Client: How does a small protein grip a helical surface where greasy phenylalanine rings lie among charged and polar side chains? My target is a LuxR family transcriptional regulator from the Burkholderia cepacia complex, and my design is a 77-residue minibinder.

Target: MKPQELNQFAVETMKFLSTILRTDKMLFYTVDRSADGPIFVPRDIDEDLLTSYMSSMRDVDPFNTERAWLSGSSVEVASKGAARVPYGERFMDFFGSYGFGEIVELFFRDAKRQLRGGLSIPLTHSQSKEEDVRRVVLDVANCHRFIEFNFVSQRLNASDADAEWYLNDFPLSKRETQIARLIADGRSNQEISEALCISLATVKSHLNNIFGKVQVTSRTALAAKILRQAVIR

Starting binder: SLLERLNVDELVDEFRLFISEEEVRKVVKEYKGVDDEYIRQLLMIAKVGNDPSVPESVRRYLKMLAKNFFRMLIKSR

Backbone model:
Amino acid sequence: MKPQELNQFAVETMKFLSTILRTDKMLFYTVDRSADGPIFVPRDIDEDLLTSYMSSMRDVDPFNTERAWLSGSSVEVASKGAARVPYGERFMDFFGSYGFGEIVELFFRDAKRQLRGGLSIPLTHSQSKEEDVRRVVLDVANCHRFIEFNFVSQRLNASDADAEWYLNDFPLSKRETQIARLIADGRSNQEISEALCISLATVKSHLNNIFGKVQVTSRTALAAKILRQAVIR
Amino acid sequence: SLLERLNVDELVDEFRLFISEEEVRKVVKEYKGVDDEYIRQLLMIAKVGNDPSVPESVRRYLKMLAKNFFRMLIKSR
């Protein structure tokens, strides 16, 4: 997914959630494990909150990217997580200074359950009563899988640029790179044959060479490896 | 499964704004083992996406989410 398309997806997702939850403050984020940290798309979140969080609060966040990755969960409540980590009360006090009594966290994971992104929903003190938090948790749980599927699936259908970036790590010929990209786009061997004006037998021969170079045993494994690595990037 | 318990004609009515009737009937026939949680969420998305009191941009987003998932189910046979 191109950066502009990711931003648009995040904005539209937060608009949908604000409509059903009747709250306007949200933070959508993506995780690239090769990057220096998550990329944030805020909705009505103070810029100094984000700056202060990154400078001093990340280590005490009960659901920072490392802890969220290890937890494997889909939806969490920050106060419950904070009770189980060192200095978690400092994290809750930090958000309290911005007027928030609770945070509902959504985590978006790929097929291997690796964290790819998430969405934080801070709730004001008046919205943080147990029954209100429980209602928010239930409402997000009812749509979580669709948001996750579309976020991860659209990233797995990455642009030609994203797929080509990953493929540059392998000694593929120009033609092999073209074929591998079309595999990642979900094209059949016949569609590839027609698109590149080569025989079906030639497509299959190229696939065999690609399988050896990328170290996979099937077309499905090739597509999954390309798409998964593009999302990680 | 929830999909097996649902009336097919009601499913067609719920999803007709997203995909064709033929595609709905195909999913019902071929993908009865779909995770109930996905079907439950899909029905919620469809109901909100068909509600005219919901802003059009939100309804369009929801239809896109549901359509992408439905198309994937059809393609993954």
């Amino acid at each position: 997914m191109k950066p502009q398309e990711l931003n648009q997806f995040a904005v539209e997702t937060m608009k949908f959630l604000s409509t059903i939850l009747r709250t306007d403050k949200m933070l959508f984020y993506t995780v690239d494990r090769s990057a220096d940290g998550p990329i944030f798309v805020p909705r009505d979140i103070d810029e100094d909150l984000l700056t202060s969080y990154m400078s001093s609060m990340r280590d005490v966040d009960p659901f920072n990217t490392e802890r969220a990755w290890l937890s494997g969960s889909s939806v969490e409540v920050a106060s419950k997580g904070a009770a189980r980590v060192p200095y978690g009360e400092r994290f809750m006090d930090f958000f309290g200074s911005y007027g928030f009594g609770e945070i509902v966290e959504l985590f978006f994971r790929d097929a291997k359950r690796q964290l790819r992104g998430g969405l934080s929903i801070p709730l004001t003190h008046s919205q943080s009563k147990e029954e209100d938090v429980r209602r928010v948790v239930l409402d997000v749980a009812n749509c979580h899988r669709f948001i996750e599927f579309n976020f991860v699936s659209q990233r797995l259908n990455a642009s030609d640029a994203d797929a080509e970036w990953y493929l540059n790590d392998f000694p593929l010929s120009k033609r092999e790179t073209q074929i591998a990209r079309l595999i990642a786009d979900g094209r059949s061997n016949q569609e590839i044959s027609e698109a590149l004006c080569i025989s079906l037998a030639t497509v299959k021969s190229h696939l065999n060479n690609i399988f050896g170079k990328v170290q996979v045993t099937s077309r499905t494994a090739l597509a999954a490896k390309i798409l998964r690595q593009a999302v990680i990037r | 499964s929830l999909l097996e318990r649902l009336n097919v004609d009601e499913l067609v009515d719920e999803f007709r704004l997203f995909i064709s009737e033929e595609e709905v009937r195909k999913v019902v026939k071929e993908y009865k083992g779909v995770d109930d949680e996905y079907i439950r969420q899909l029905l919620m998305i469809a109901k909100v996406g068909n509600d005219p009191s919901v802003p059009e941009s939100v309804r369009r987003y929801l239809k896109m989410l549901a359509k992408n998932f439905f198309r994937m189910l059809i393609k993954s046979r």

Consultant: It has to cover the rings while leaving the polar groups with partners or access to water. Binder helices 3 and 4 lie against target F16, F146 and F149, with target N142, R145 and N150 alongside. All structures and binding changes here are computational predictions, not observations.

Client: What does F69->I do in binder helix 4?

Consultant: It is predicted to bind more weakly. F69 rests against target F146 and F149, while the variant has no reliable placement. The shorter, branched isoleucine may reach those rings poorly.

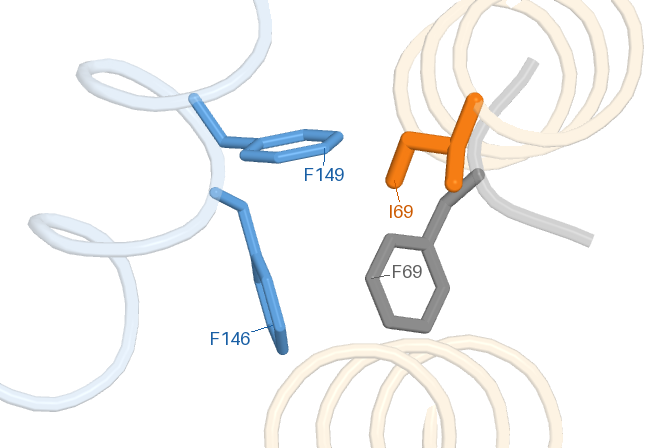
F69->I beside target F146 and F149, with the old side chain gray, the new one orange and target residues blue. In every panel, a dashed line is a polar contact in that particular model; the description keeps to bonds found in a majority of the models.

Client: And I45->R, in helix 3?

Consultant: The predicted effect is negative. I45 touches target F146. The arginine variant's contacts are uncertain, but burying a charge beside that ring is plausibly costly.

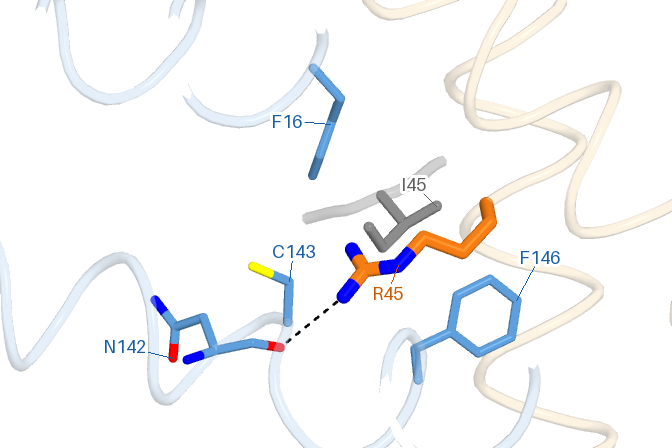
I45->R with target F16, N142, C143 and F146.

Client: What about Y61->F, in helix 4?

Consultant: Predicted binding is essentially unchanged, so the starting design remains the baseline. Y61 contacts target F9, E12, T13 and F16, and hydrogen bonds to T13. With phenylalanine, the binder shifts and loses that bond and the F16 contact, suggesting the hydroxyl is dispensable.

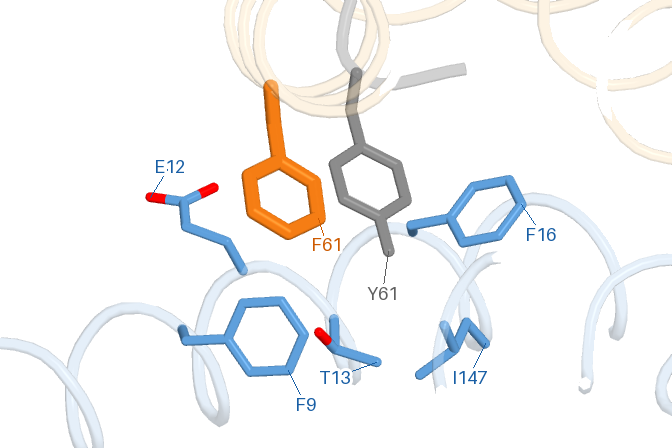
Y61->F with target F9, E12, T13 and F16.

Client: How does Q41->I fare in helix 3?

Consultant: This variant is predicted to bind more weakly. Q41 hydrogen bonds to the backbone of target A141 and lies against N142, R145 and F146. No dependable arrangement emerges for isoleucine, whose side chain cannot hydrogen bond, a likely reason for the loss.

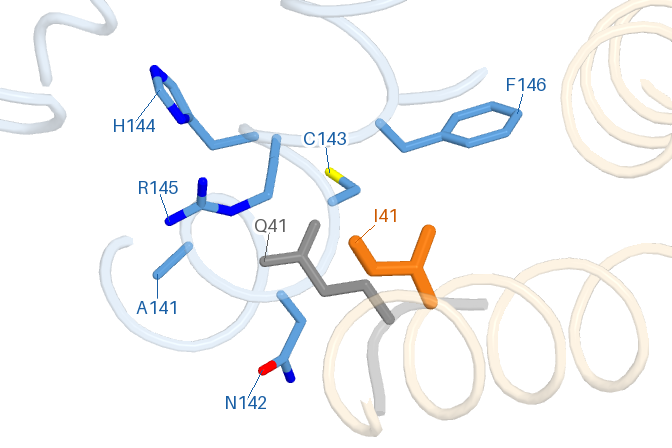
Q41->I beside target A141 through F146.

Client: Suppose Q41->D comes with Y61->R?

Consultant: Together their predicted effect is negative, and the new contacts are unclear. Charges replace both the amide facing the target's backbone and the ring beside target F9 and F16. Either could be responsible.

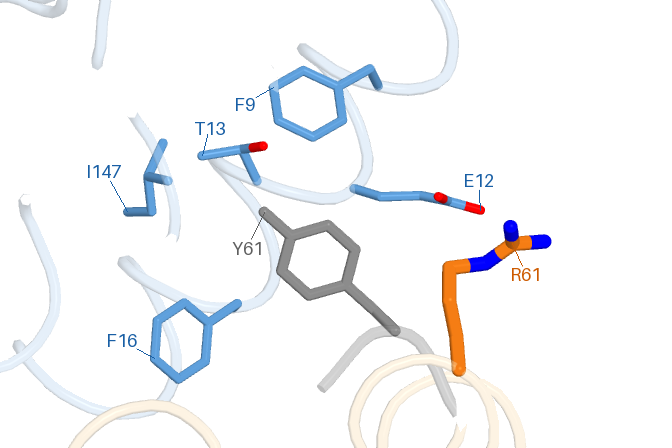
Y61->R laid onto the earlier pose, with target F9, E12, T13 and F16.

Client: And Y61->V alone?

Consultant: It is predicted to bind more weakly, with no trustworthy pose. Since phenylalanine is tolerated, valine probably lacks the broad surface needed around target F9, E12 and T13.

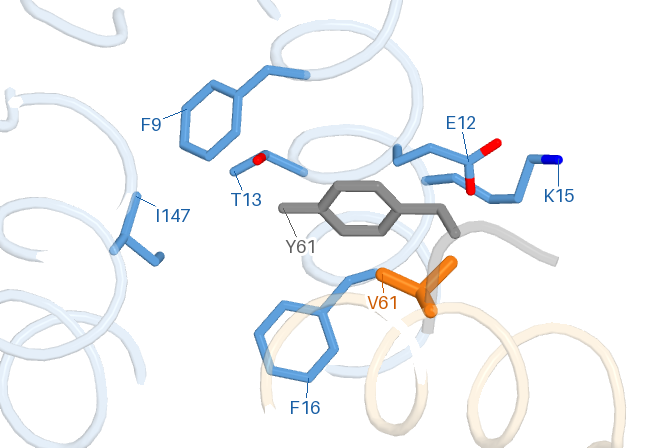
Y61->V with target F9, E12, T13 and F16.

Client: What happens with A66->G, in helix 4?

Consultant: It is predicted to bind much more tightly and becomes the baseline. Neither residue has a persistent target contact, so direct contacts don't explain the gain. The binder does shift, and removing a methyl group may let it settle differently, although glycine usually destabilizes helices.

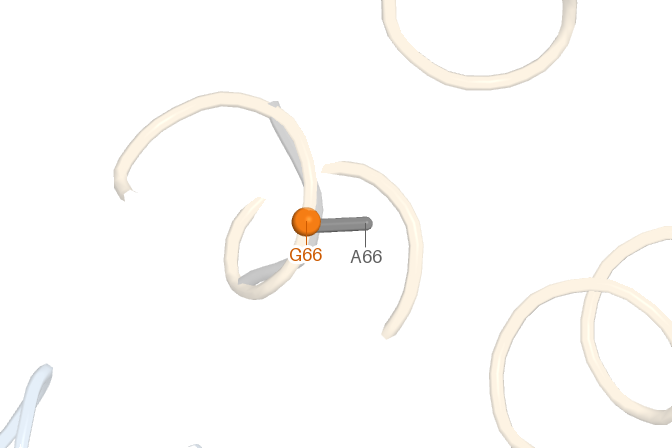
A66->G, with the old binder laid onto the new pose.

Client: How about E37->D in helix 3 with L62->M in helix 4?

Consultant: The predicted effect is strongly negative. In the baseline, E37 lies against target R145 and L62 against target F16, but the variant cannot be placed reliably. A shorter acid or a more flexible hydrophobic chain might fit poorly, and this trial cannot separate them.

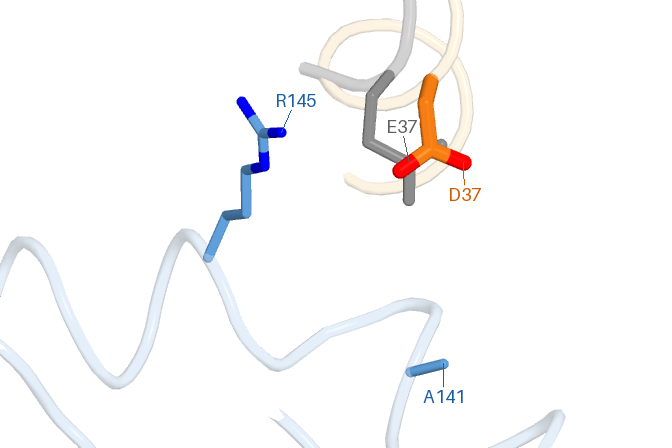
E37->D laid onto the earlier pose, with target A141 and R145.

Client: What does L65->G do in helix 4?

Consultant: It is predicted to bind more tightly, so the baseline now carries both glycines. Leucine's packing against target N150 goes, but the binder's backbone hydrogen bond to N150 stays. As the binder shifts, E37 replaces D35 in a salt bridge with target R145, V48 meets target I20, and V54 meets target T19. Binder Y38 and Q41 lose contact with target F146. Less bulk seems to allow a better overall fit.

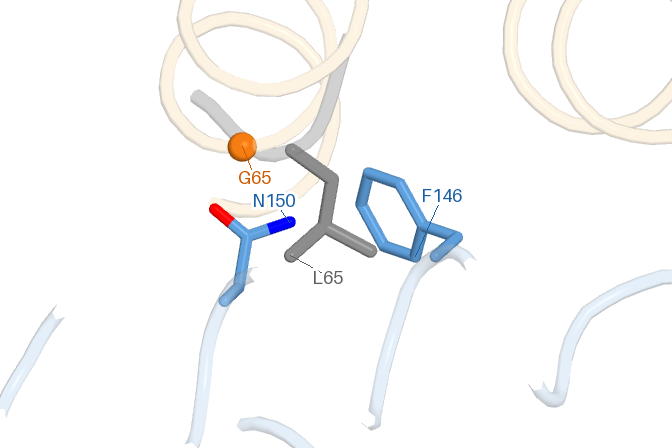
L65->G near target F146 and N150, with the old binder laid onto the new pose.

Client: And M44->R in helix 3, together with L62->Y?

Consultant: That pair is predicted to bind much more weakly. M44 touches target I20 and N142, while L62 touches target F16 and F146. The new contacts are unresolved, but added charge or a bulky ring could each disturb this largely nonpolar packing.

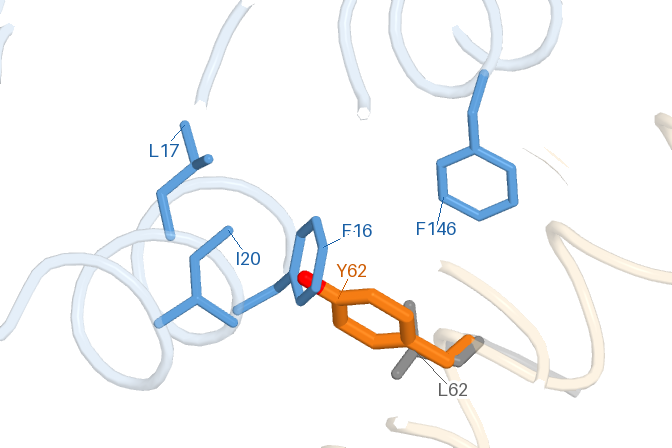
L62->Y laid onto the earlier pose, with target F16, L17, I20 and F146.

Client: What if E37->D accompanies V48->A, both in helix 3?

Consultant: The predicted effect is strongly negative. D37 keeps the salt bridge to target R145, and binder D35 gains one, but position 37 no longer packs there. A48 loses target I20, and binder Y61 loses target F9. Salt bridges apparently cannot make up for lost packing, though neither change can be blamed alone.

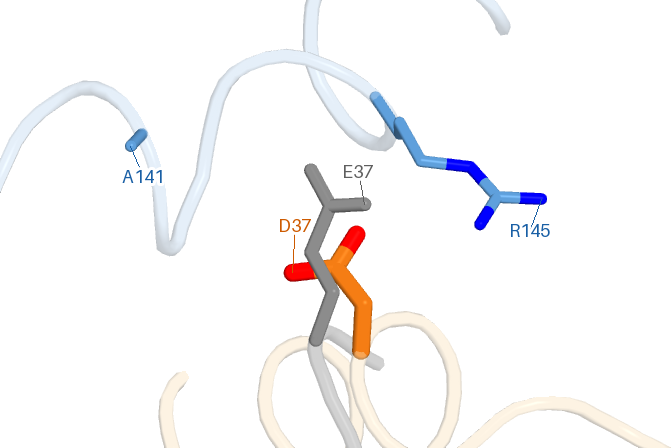
E37->D with target A141 and R145.

Client: What about L62->F by itself?

Consultant: It is predicted to bind much more weakly, without a convincing bound arrangement. Leucine fits against target F16 and F146, where a rigid ring is probably too bulky. Aromatic neighbors don't guarantee room for another aromatic.

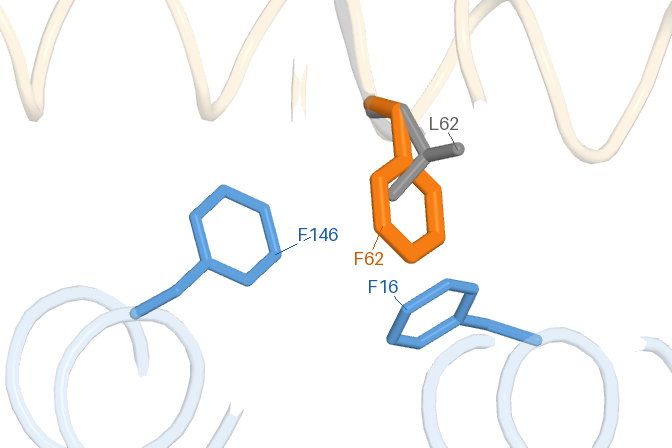
L62->F laid onto the earlier pose, with target F16 and F146.

Client: And G65->S with F69->V?

Consultant: Their predicted effect is strongly negative. S65 keeps the backbone bond to target N150 and touches F146, while V69 keeps target F146 and F149 but loses R145. Binder D35 takes over E37's salt bridge, L42 meets target F146, and N68 bonds to target N150. Despite these new contacts, serine may crowd the interface or valine may fill it poorly.

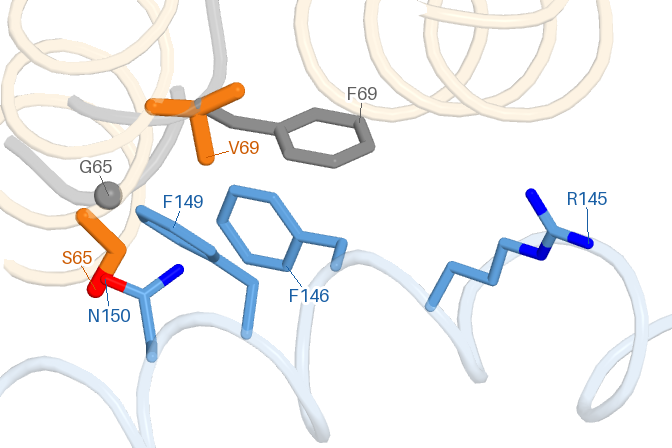
G65->S and F69->V with target R145, F146, F149 and N150.

Client: How does F69->M fare?

Consultant: The predicted effect is about neutral, so the baseline keeps F69. Methionine also loses target R145 while retaining F146 and F149. Again D35 replaces E37 in the salt bridge and N68 bonds to target N150, while V48 and V54 lose target I20 and T19. A long, flexible chain can apparently stand in for the ring.

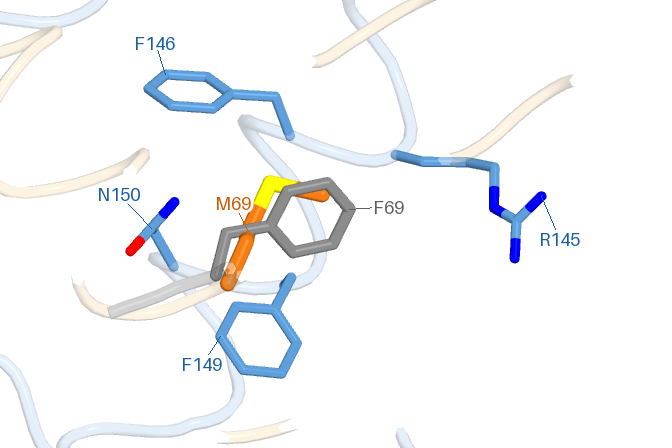
F69->M near target R145, F146, F149 and N150, with the old binder laid onto the new pose.

Client: What about Q41->N with Y61->F?

Consultant: This pair is predicted to bind more tightly and joins the baseline. N41 keeps glutamine's hydrogen bonds to the target backbone at A141, H144, R145 and F146, and adds C143. F61 loses the bond to target T13 but keeps tyrosine's packing. The earlier neutral result for Y61->F hints that the shorter amide helps, but neither change is isolated on this baseline.

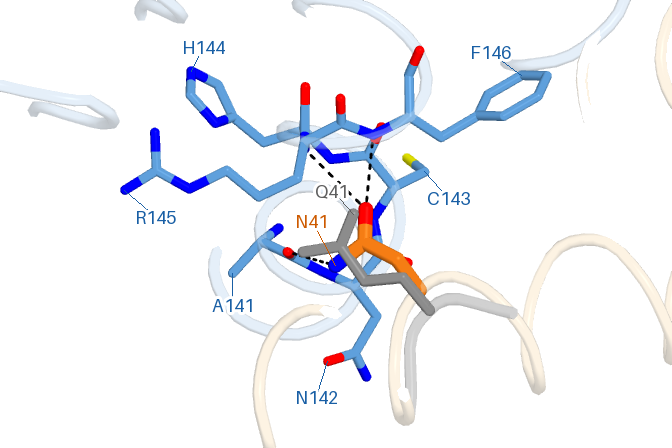
Q41->N beside target A141 through F146.

Client: And E37->P?

Consultant: The predicted effect is negative. Proline gives up both the packing and the salt bridge with target R145, and may also distort helix 3. A new hydrogen bond from binder R40 to target N142 apparently doesn't compensate.

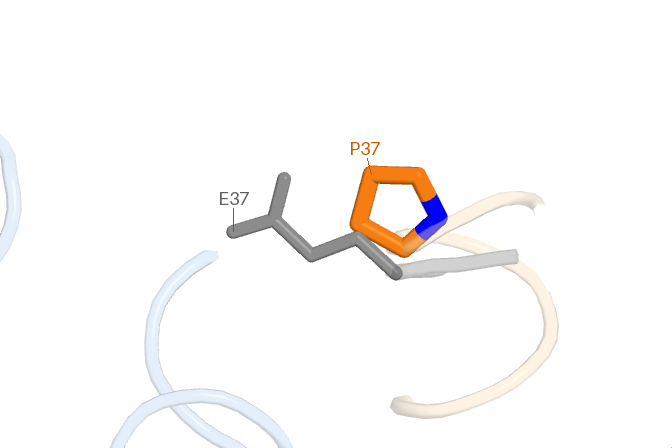
E37->P, with the old binder laid onto the new pose.

Client: What happens with the reversal G66->A?

Consultant: It is predicted to bind more weakly, so glycine stays. Either residue only grazes target F146. Binder I45 gains target F16 and V58 gains target T19, but F61 loses target F146. The methyl group may act indirectly, by altering how the helices sit.

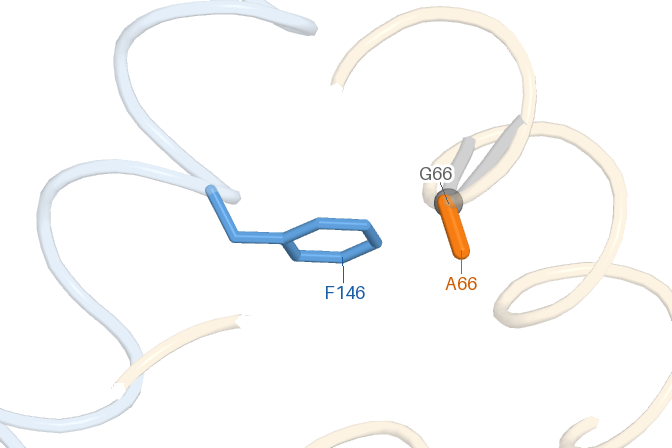
G66->A beside target F146.

Client: Which design comes out best overall?

Consultant: The one carrying Q41->N, Y61->F, L65->G and A66->G. It is predicted to bind much more tightly than the start, with a confidently modelled interface.

Final binder: SLLERLNVDELVDEFRLFISEEEVRKVVKEYKGVDDEYIRNLLMIAKVGNDPSVPESVRRFLKMGGKNFFRMLIKSR

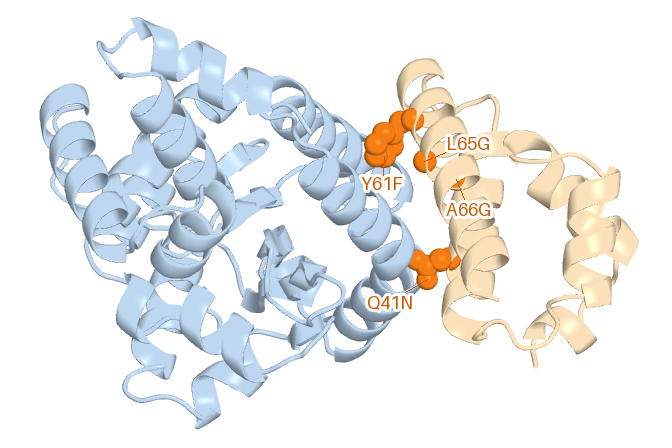
The final complex, with the target pale blue, the binder pale orange and side chains that differ from the start as orange spheres.

Client: So what does this target want from a binder?

Consultant: The predictions favor carefully sized hydrophobic side chains over its phenylalanines: an aromatic ring at binder position 61, leucine at 62 against target F16 and F146, and phenylalanine or methionine at 69 against target F146 and F149. Binder M44, I45, V48, V58 and M72 complete that surface. They also favor glycine at 65 and 66, a neutral amide at 41 to meet the target's backbone, and glutamate at 37 beside target R145.

They argue against short, branched residues at 61 or 69, a ring at 62, arginine at 45, isoleucine at 41 and proline at 37. Aspartate at 37 or 41, arginine at 44 or 61, alanine at 48, methionine at 62 and serine at 65 are suspect too, but appear only in paired changes.